Q: The target is 4a-hydroxytetrahydrobiopterin dehydratase from Mesangiospermae.

Target sequence: MTEESANELISKVDGWTLVNEGGTSKIKRSWKVKSFTKGLEMFQLIADIAEAEGHHPDLHLVGWNNVTVEIWTHAAGGLTENDFILAAKINDLDLHHLLRKKVTA

Starting nanobody, numbered sequentially along the chain: QLQLVESGGGLVQPGGSLRLSCEASGFLLSNFYNGWYRQAPGKQRELVAFILRKGTTFYADSVKGRFTISRDNAKNTVYLQMNSLRPEDTAIYYCAAEAPGYHPGLIYWGKGTPVTVSS

Predicted structure:
């Protein structure tokens, strides 16, 4: 996938950012959850989608309440449209009850 | 009865256009993810275009800029506008409605509408 195509698609998935790690393009999003166990609940919801899609993200829970999800296509060595579709389906989950409230202006 | 019915396929010359329609009965398309898939002989079924409940769209690279998915919730219908058609677009095109959330295996499929692009 070209950098230009990835930049277009990232605008369609709120909260996700493009990153490049060691030449591998990925998308990732981070959340702060209410508790460690709420992070595990979030992972179960994401896992259900990922199993159905046959497309599995990297899941990180660090510092007890910091969740980061990273998506890329291993067979492609980078990004595909399926990565962004998975991100969009994750965004469609109702996660508000799991998250610490953000202060908004 | 829950049903998806595709229409609008046919024979068209290279460079031509077709508009596929998919009408749902027995359920509301707006409650589902909707998509168009295609399958050429001897190939796996592939995603062509996808639309989320909120209206965000995704396209396969091979059709980007030429095909447009849209949904008319009042008519309970999803469309695929296909422009600048090529012989490699020849396939059976399927409409799909996919349940969001935990029911990820619940996909309703249409029976397909054939599209042939040749001189």

A: Every structure and every effect on binding described here is computed rather than measured.

Q: Is Y59H, in the binder's CDR2, likely to hurt the interaction?

A: No, predicted binding stays about the same. Tyrosine and histidine both only graze target E81, so there seems little to gain or lose. The starting sequence remains the working design.

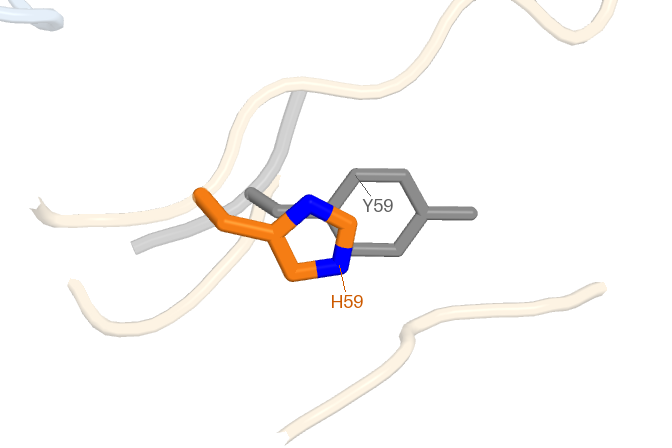
Y59H, with the old side chain gray and the new one orange; target residues, otherwise blue, are too distant to appear. Throughout, dashed lines are the polar contacts of just the one model drawn; the discussion ignores those that don't recur across predictions.

Q: How does L52T/G101Y rate for affinity: positive, negative or null?

A: Positive, the prediction says, and both substitutions enter the working design. In CDR3, glycine hardly reaches target I49, whereas tyrosine rests against target I49 and L93. In CDR2, threonine gives up most of leucine's contact with target A88. Elsewhere, binder K64 gains a salt bridge to target E81. Covering a hydrophobic patch plausibly explains the gain, though neither substitution is tested alone.

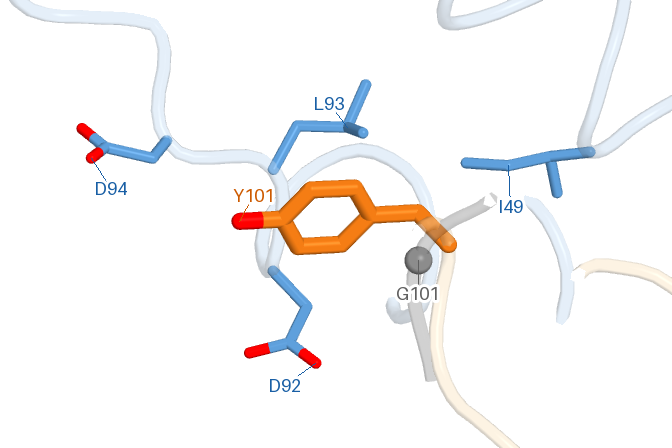
G101Y beside target I49, D92, L93 and D94.

Q: Would you keep K54N/Y59R/E98Y or drop it?

A: Drop it; predicted binding suffers badly. Beforehand, binder K54 skims target N91 and D92, Y59 has a backbone hydrogen bond with target E81, and E98 forms a salt bridge with target K89. Losing that bridge may outweigh any relief of repulsion from target E53, but the variant cannot be placed reliably, so the cause is uncertain.

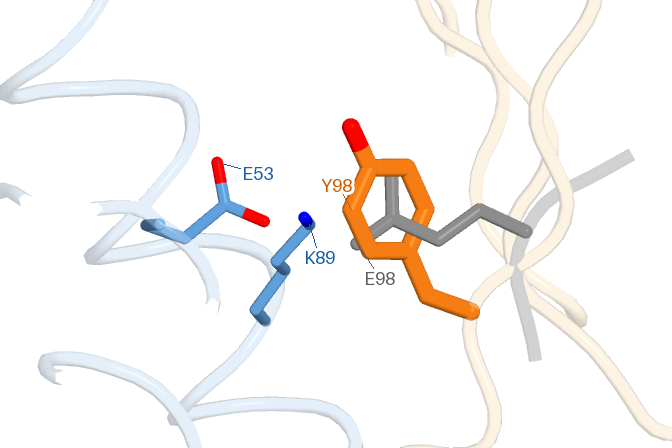
E98Y with target E53 and K89.

Q: Does R53I improve, impair or maintain binding?

A: It is predicted to maintain it. This CDR2 position loses its salt bridge to target D92, but neighbouring binder K54 forms one instead, which may compensate. The working design keeps arginine.

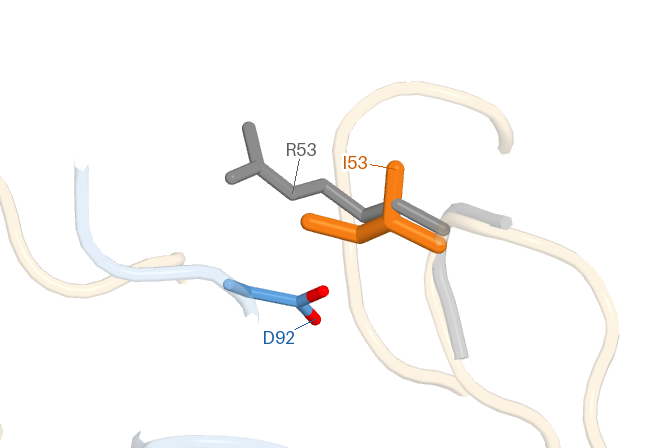
R53I near target D92.

Q: With G105K, is binding tightened or loosened?

A: Tightened, by the look of the model. Glycine in CDR3 only brushes target A52. Lysine lies against target A52 and E53 and forms a salt bridge with the latter, apparently outweighing the like charge of target K89 nearby. Elsewhere, binder R53 engages target D92 more closely, while binder Y33 loses its hydrogen bond to it. K105 joins the working design.

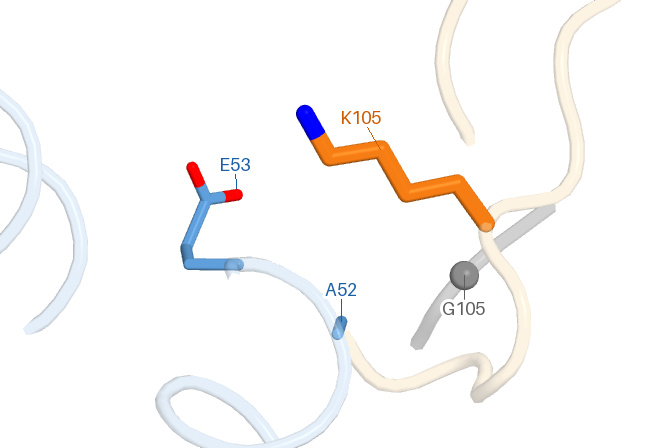
G105K with target A52 and E53.

Q: Is Y33A/F50L likely to hurt the interaction?

A: Yes, it is expected to, so it is set aside. Binder Y33 in CDR1 and F50 in CDR2 both press against target K89, and aromatic rings suit lysine's long, positively charged side chain. Alanine makes no lasting contact, and leucine scarcely reaches target I85 and K89. The salt bridge from binder R53 to target D92 also disappears.

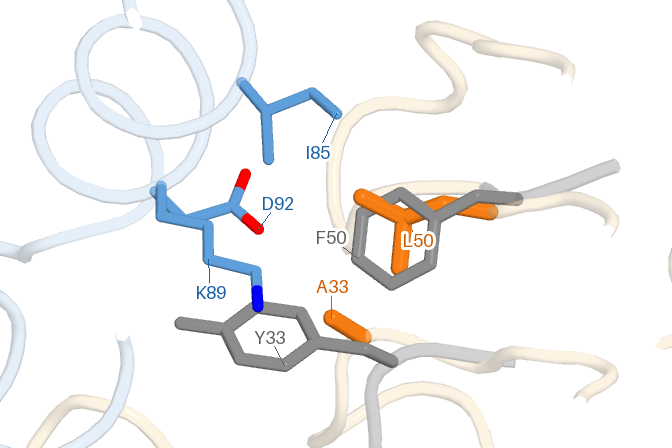
Y33A/F50L with target I85, K89 and D92.

Q: How would you rate Y33A/R53I/Y59N for affinity?

A: Strongly negative in the prediction, and it is discarded. It removes the ring against target K89 and the charge paired with target D92, while binder Y59 has little contact to lose. No dependable bound arrangement emerges, so the new contacts are unknown.

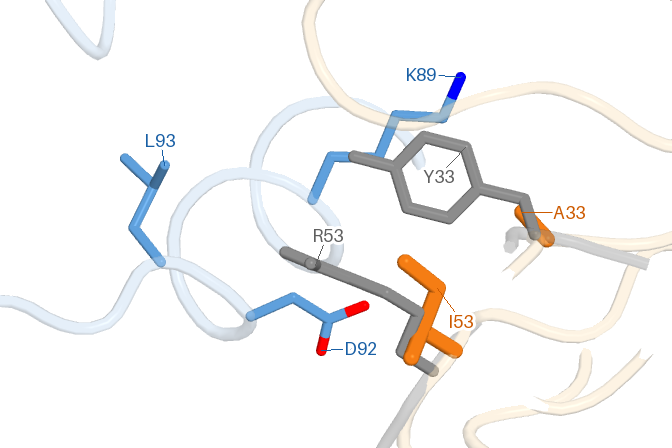
Y33A/R53I with target K89, D92 and L93.

Q: Keep or drop K105T?

A: Drop it; computed binding suffers. Threonine hydrogen-bonds to the backbone of target A52 but loses lysine's packing and its salt bridge to target E53. Since glycine also does worse than lysine, reach and positive charge probably matter here.

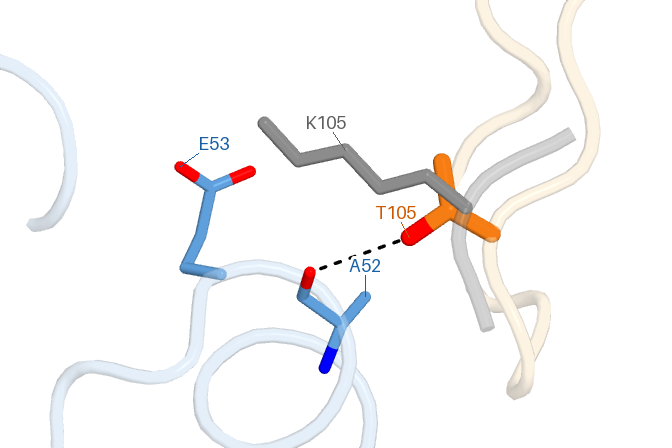
K105T beside target A52 and E53.

Q: What is your estimate for Y33A/T56V?

A: It likely impairs binding, going by the model, and is not kept. Alanine loses the contact with target K89. In CDR2, valine retains threonine's contact with target K12 but not A88, and binder K54 lets go of target N91. New contacts, including a hydrogen bond from binder Y37 to target K89, apparently fail to compensate.

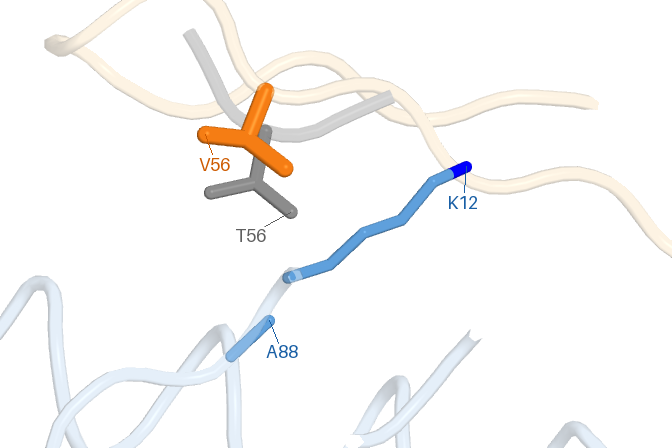
T56V with target K12 and A88.

Q: Does Y33A/R53I tighten or loosen binding?

A: It is predicted to loosen it, so the working design stands. Isoleucine preserves packing and a backbone hydrogen bond with target D92, though not the salt bridge, while alanine leaves target K89. R53I alone is neutral in an earlier design, which casts suspicion on Y33A.

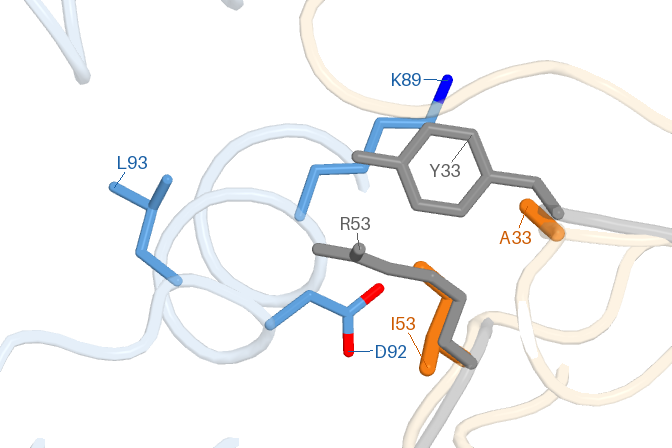
Y33A/R53I near target K89, D92 and L93.

Q: Is F50L by itself likely to hurt?

A: No, the modelled interaction holds about level, and the working design is unchanged. Leucine trades contact with target K89 for target I85, a reasonable hydrophobic partner. This suggests that the loss with Y33A/F50L depends on removing the tyrosine.

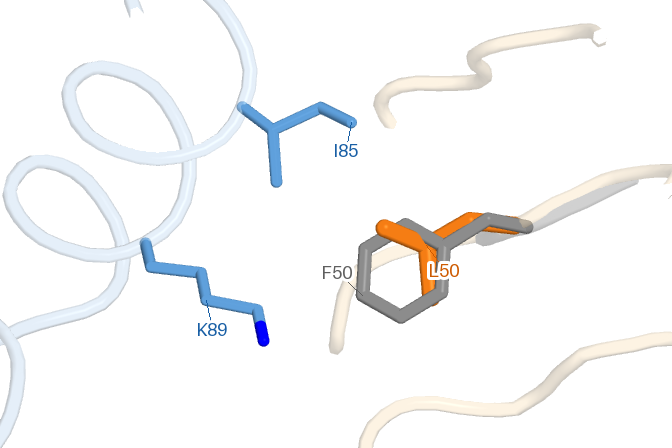
F50L with target I85 and K89.

Q: Is F32N/Y33A/R53I positive, negative or null for affinity?

A: Very negative, as computed, so it is dropped. The ring against target K89 and the salt bridge to target D92 go again. Binder position 32 has no stable target contact as either residue, so the contacts don't explain the larger fall. Phenylalanine might support the shape of CDR1.

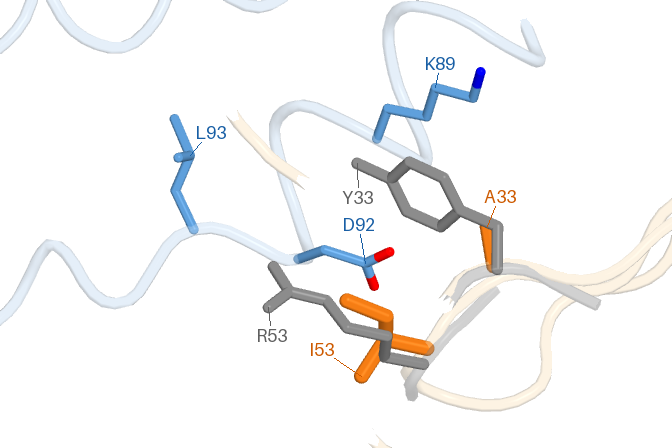
The Y33A/R53I portion of this step, with target K89, D92 and L93.

Q: Would you keep F50L/R53I/Y101L or drop it?

A: Keep it; predicted binding improves, and all three enter the working design. Binder L101 retains contact with target I49 and L93 and adds target L45. Binder L50 moves onto target I85, and I53 stays against target D92 without a salt bridge. Since F50L and R53I are each neutral in earlier steps, leucine's fit in the aliphatic patch is a plausible cause, but Y101L is not isolated.

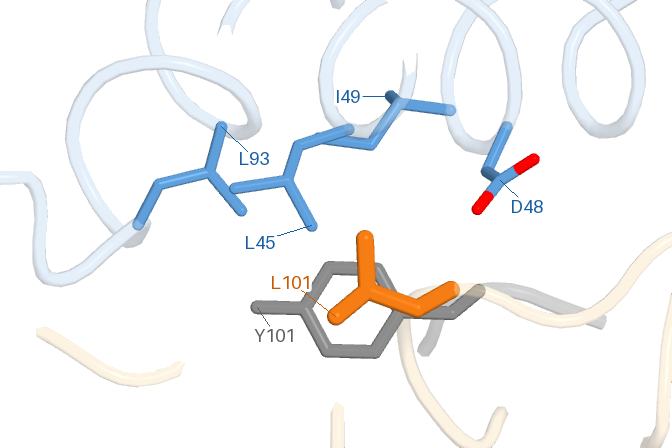
Y101L among target L45, D48, I49 and L93.

Q: Would T52R/F58Q improve, impair or maintain binding?

A: It is expected to impair it severely, and is rejected. Binder F58 in CDR2 nestles among target L9, E81, F84, I85 and A88, a mostly hydrophobic surface that should suit glutamine poorly. Binder T52 just grazes target A88 and D92, where arginine might crowd the interface. Both explanations are tentative, as the model finds no convincing placement for this variant.

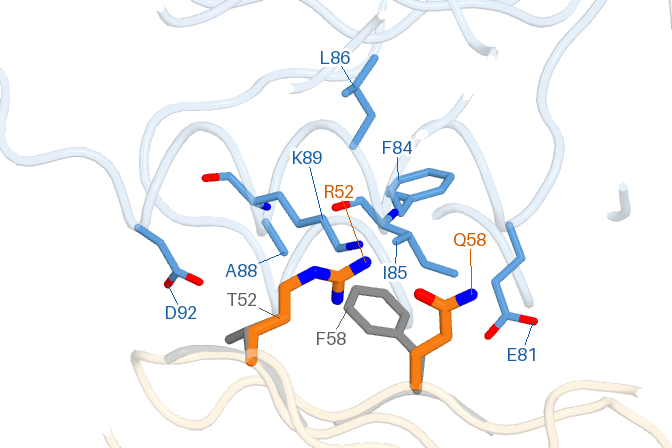
T52R/F58Q laid onto the earlier design's pose, with target residues including F84, I85, A88 and D92.

Q: With Y59N, is binding tightened or loosened?

A: Seemingly neither, in the prediction, so tyrosine stays. Asparagine likewise only skims target E81, and a new salt bridge from binder K64 to target E8 brings no evident benefit.

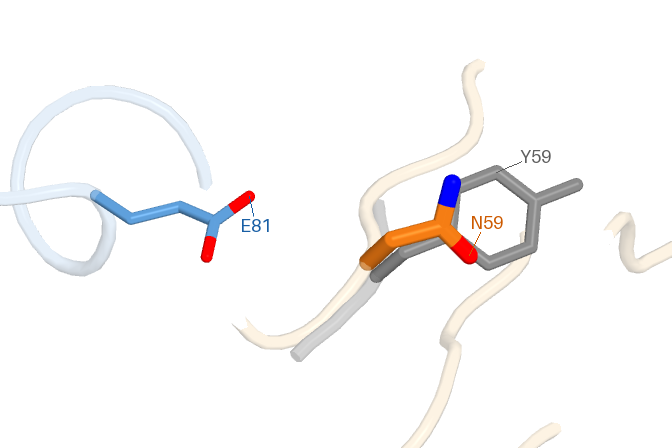
Y59N near target E81.

Q: Is Y33A/H103Y likely to hurt the interaction?

A: Yes, predicted binding falls sharply, and neither substitution is kept. Alanine again abandons target K89. In CDR3, tyrosine still leans on target E51 but lacks histidine's hydrogen bond to its backbone, and binder K105 loses its packing against target E53. The losses in the two loops may add up.

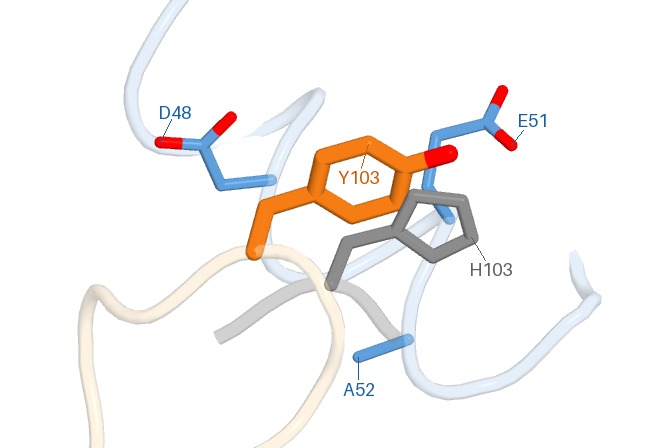
H103Y with target D48, E51 and A52.

Q: How does Y33A/L101Y/H103Y rate for affinity?

A: Heavily negative, according to the model. Besides the lost contact between binder position 33 and target K89, binder Y103 shifts from target E51 to D48, and Y101 has no steady hold on target L45, I49 or L93. Tyrosine does reach that patch in earlier designs, so the combination may be displacing CDR3.

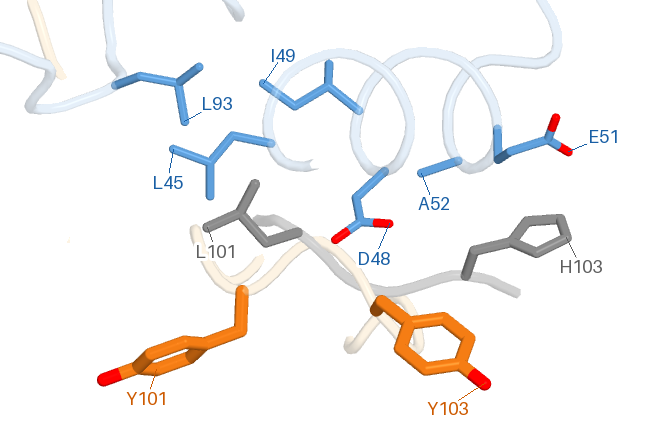
L101Y/H103Y with target L45, D48, I49, E51, A52 and L93.

Q: Which design comes out best overall?

A: The one carrying F50L/L52T/R53I/G101L/G105K. It is predicted to bind far better than the start, with moderate confidence in the modelled interface.

Final sequence: QLQLVESGGGLVQPGGSLRLSCEASGFLLSNFYNGWYRQAPGKQRELVALITIKGTTFYADSVKGRFTISRDNAKNTVYLQMNSLRPEDTAIYYCAAEAPLYHPKLIYWGKGTPVTVSS

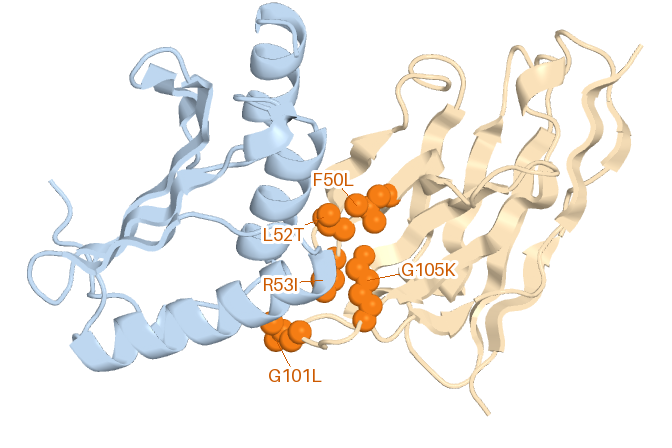
The whole final complex, with the target pale blue, the binder pale orange and side chains that differ from the start as orange spheres.

Q: What does this target want from a binder?

A: The predictions favor hydrophobic cover for its helices, supported by well-placed charges. In CDR3, that means a hydrophobic residue such as leucine at 101 against target L45, I49 and L93, and a long, positive side chain at 105 for target E53.

They also favor keeping binder Y33 against target K89, F58 on the patch around target F84 and I85, E98 paired with target K89, and H103 hydrogen-bonded to target E51, although the evidence for these comes from combined substitutions. Binder positions 50, 53 and 59 are more tolerant, accepting leucine, isoleucine, and histidine or asparagine, respectively.

The predictions argue against shortening binder K105, combining a bulky charge at 52 with a polar residue at 58, and, most consistently, trimming Y33 to alanine: every variant carrying that substitution fares worse.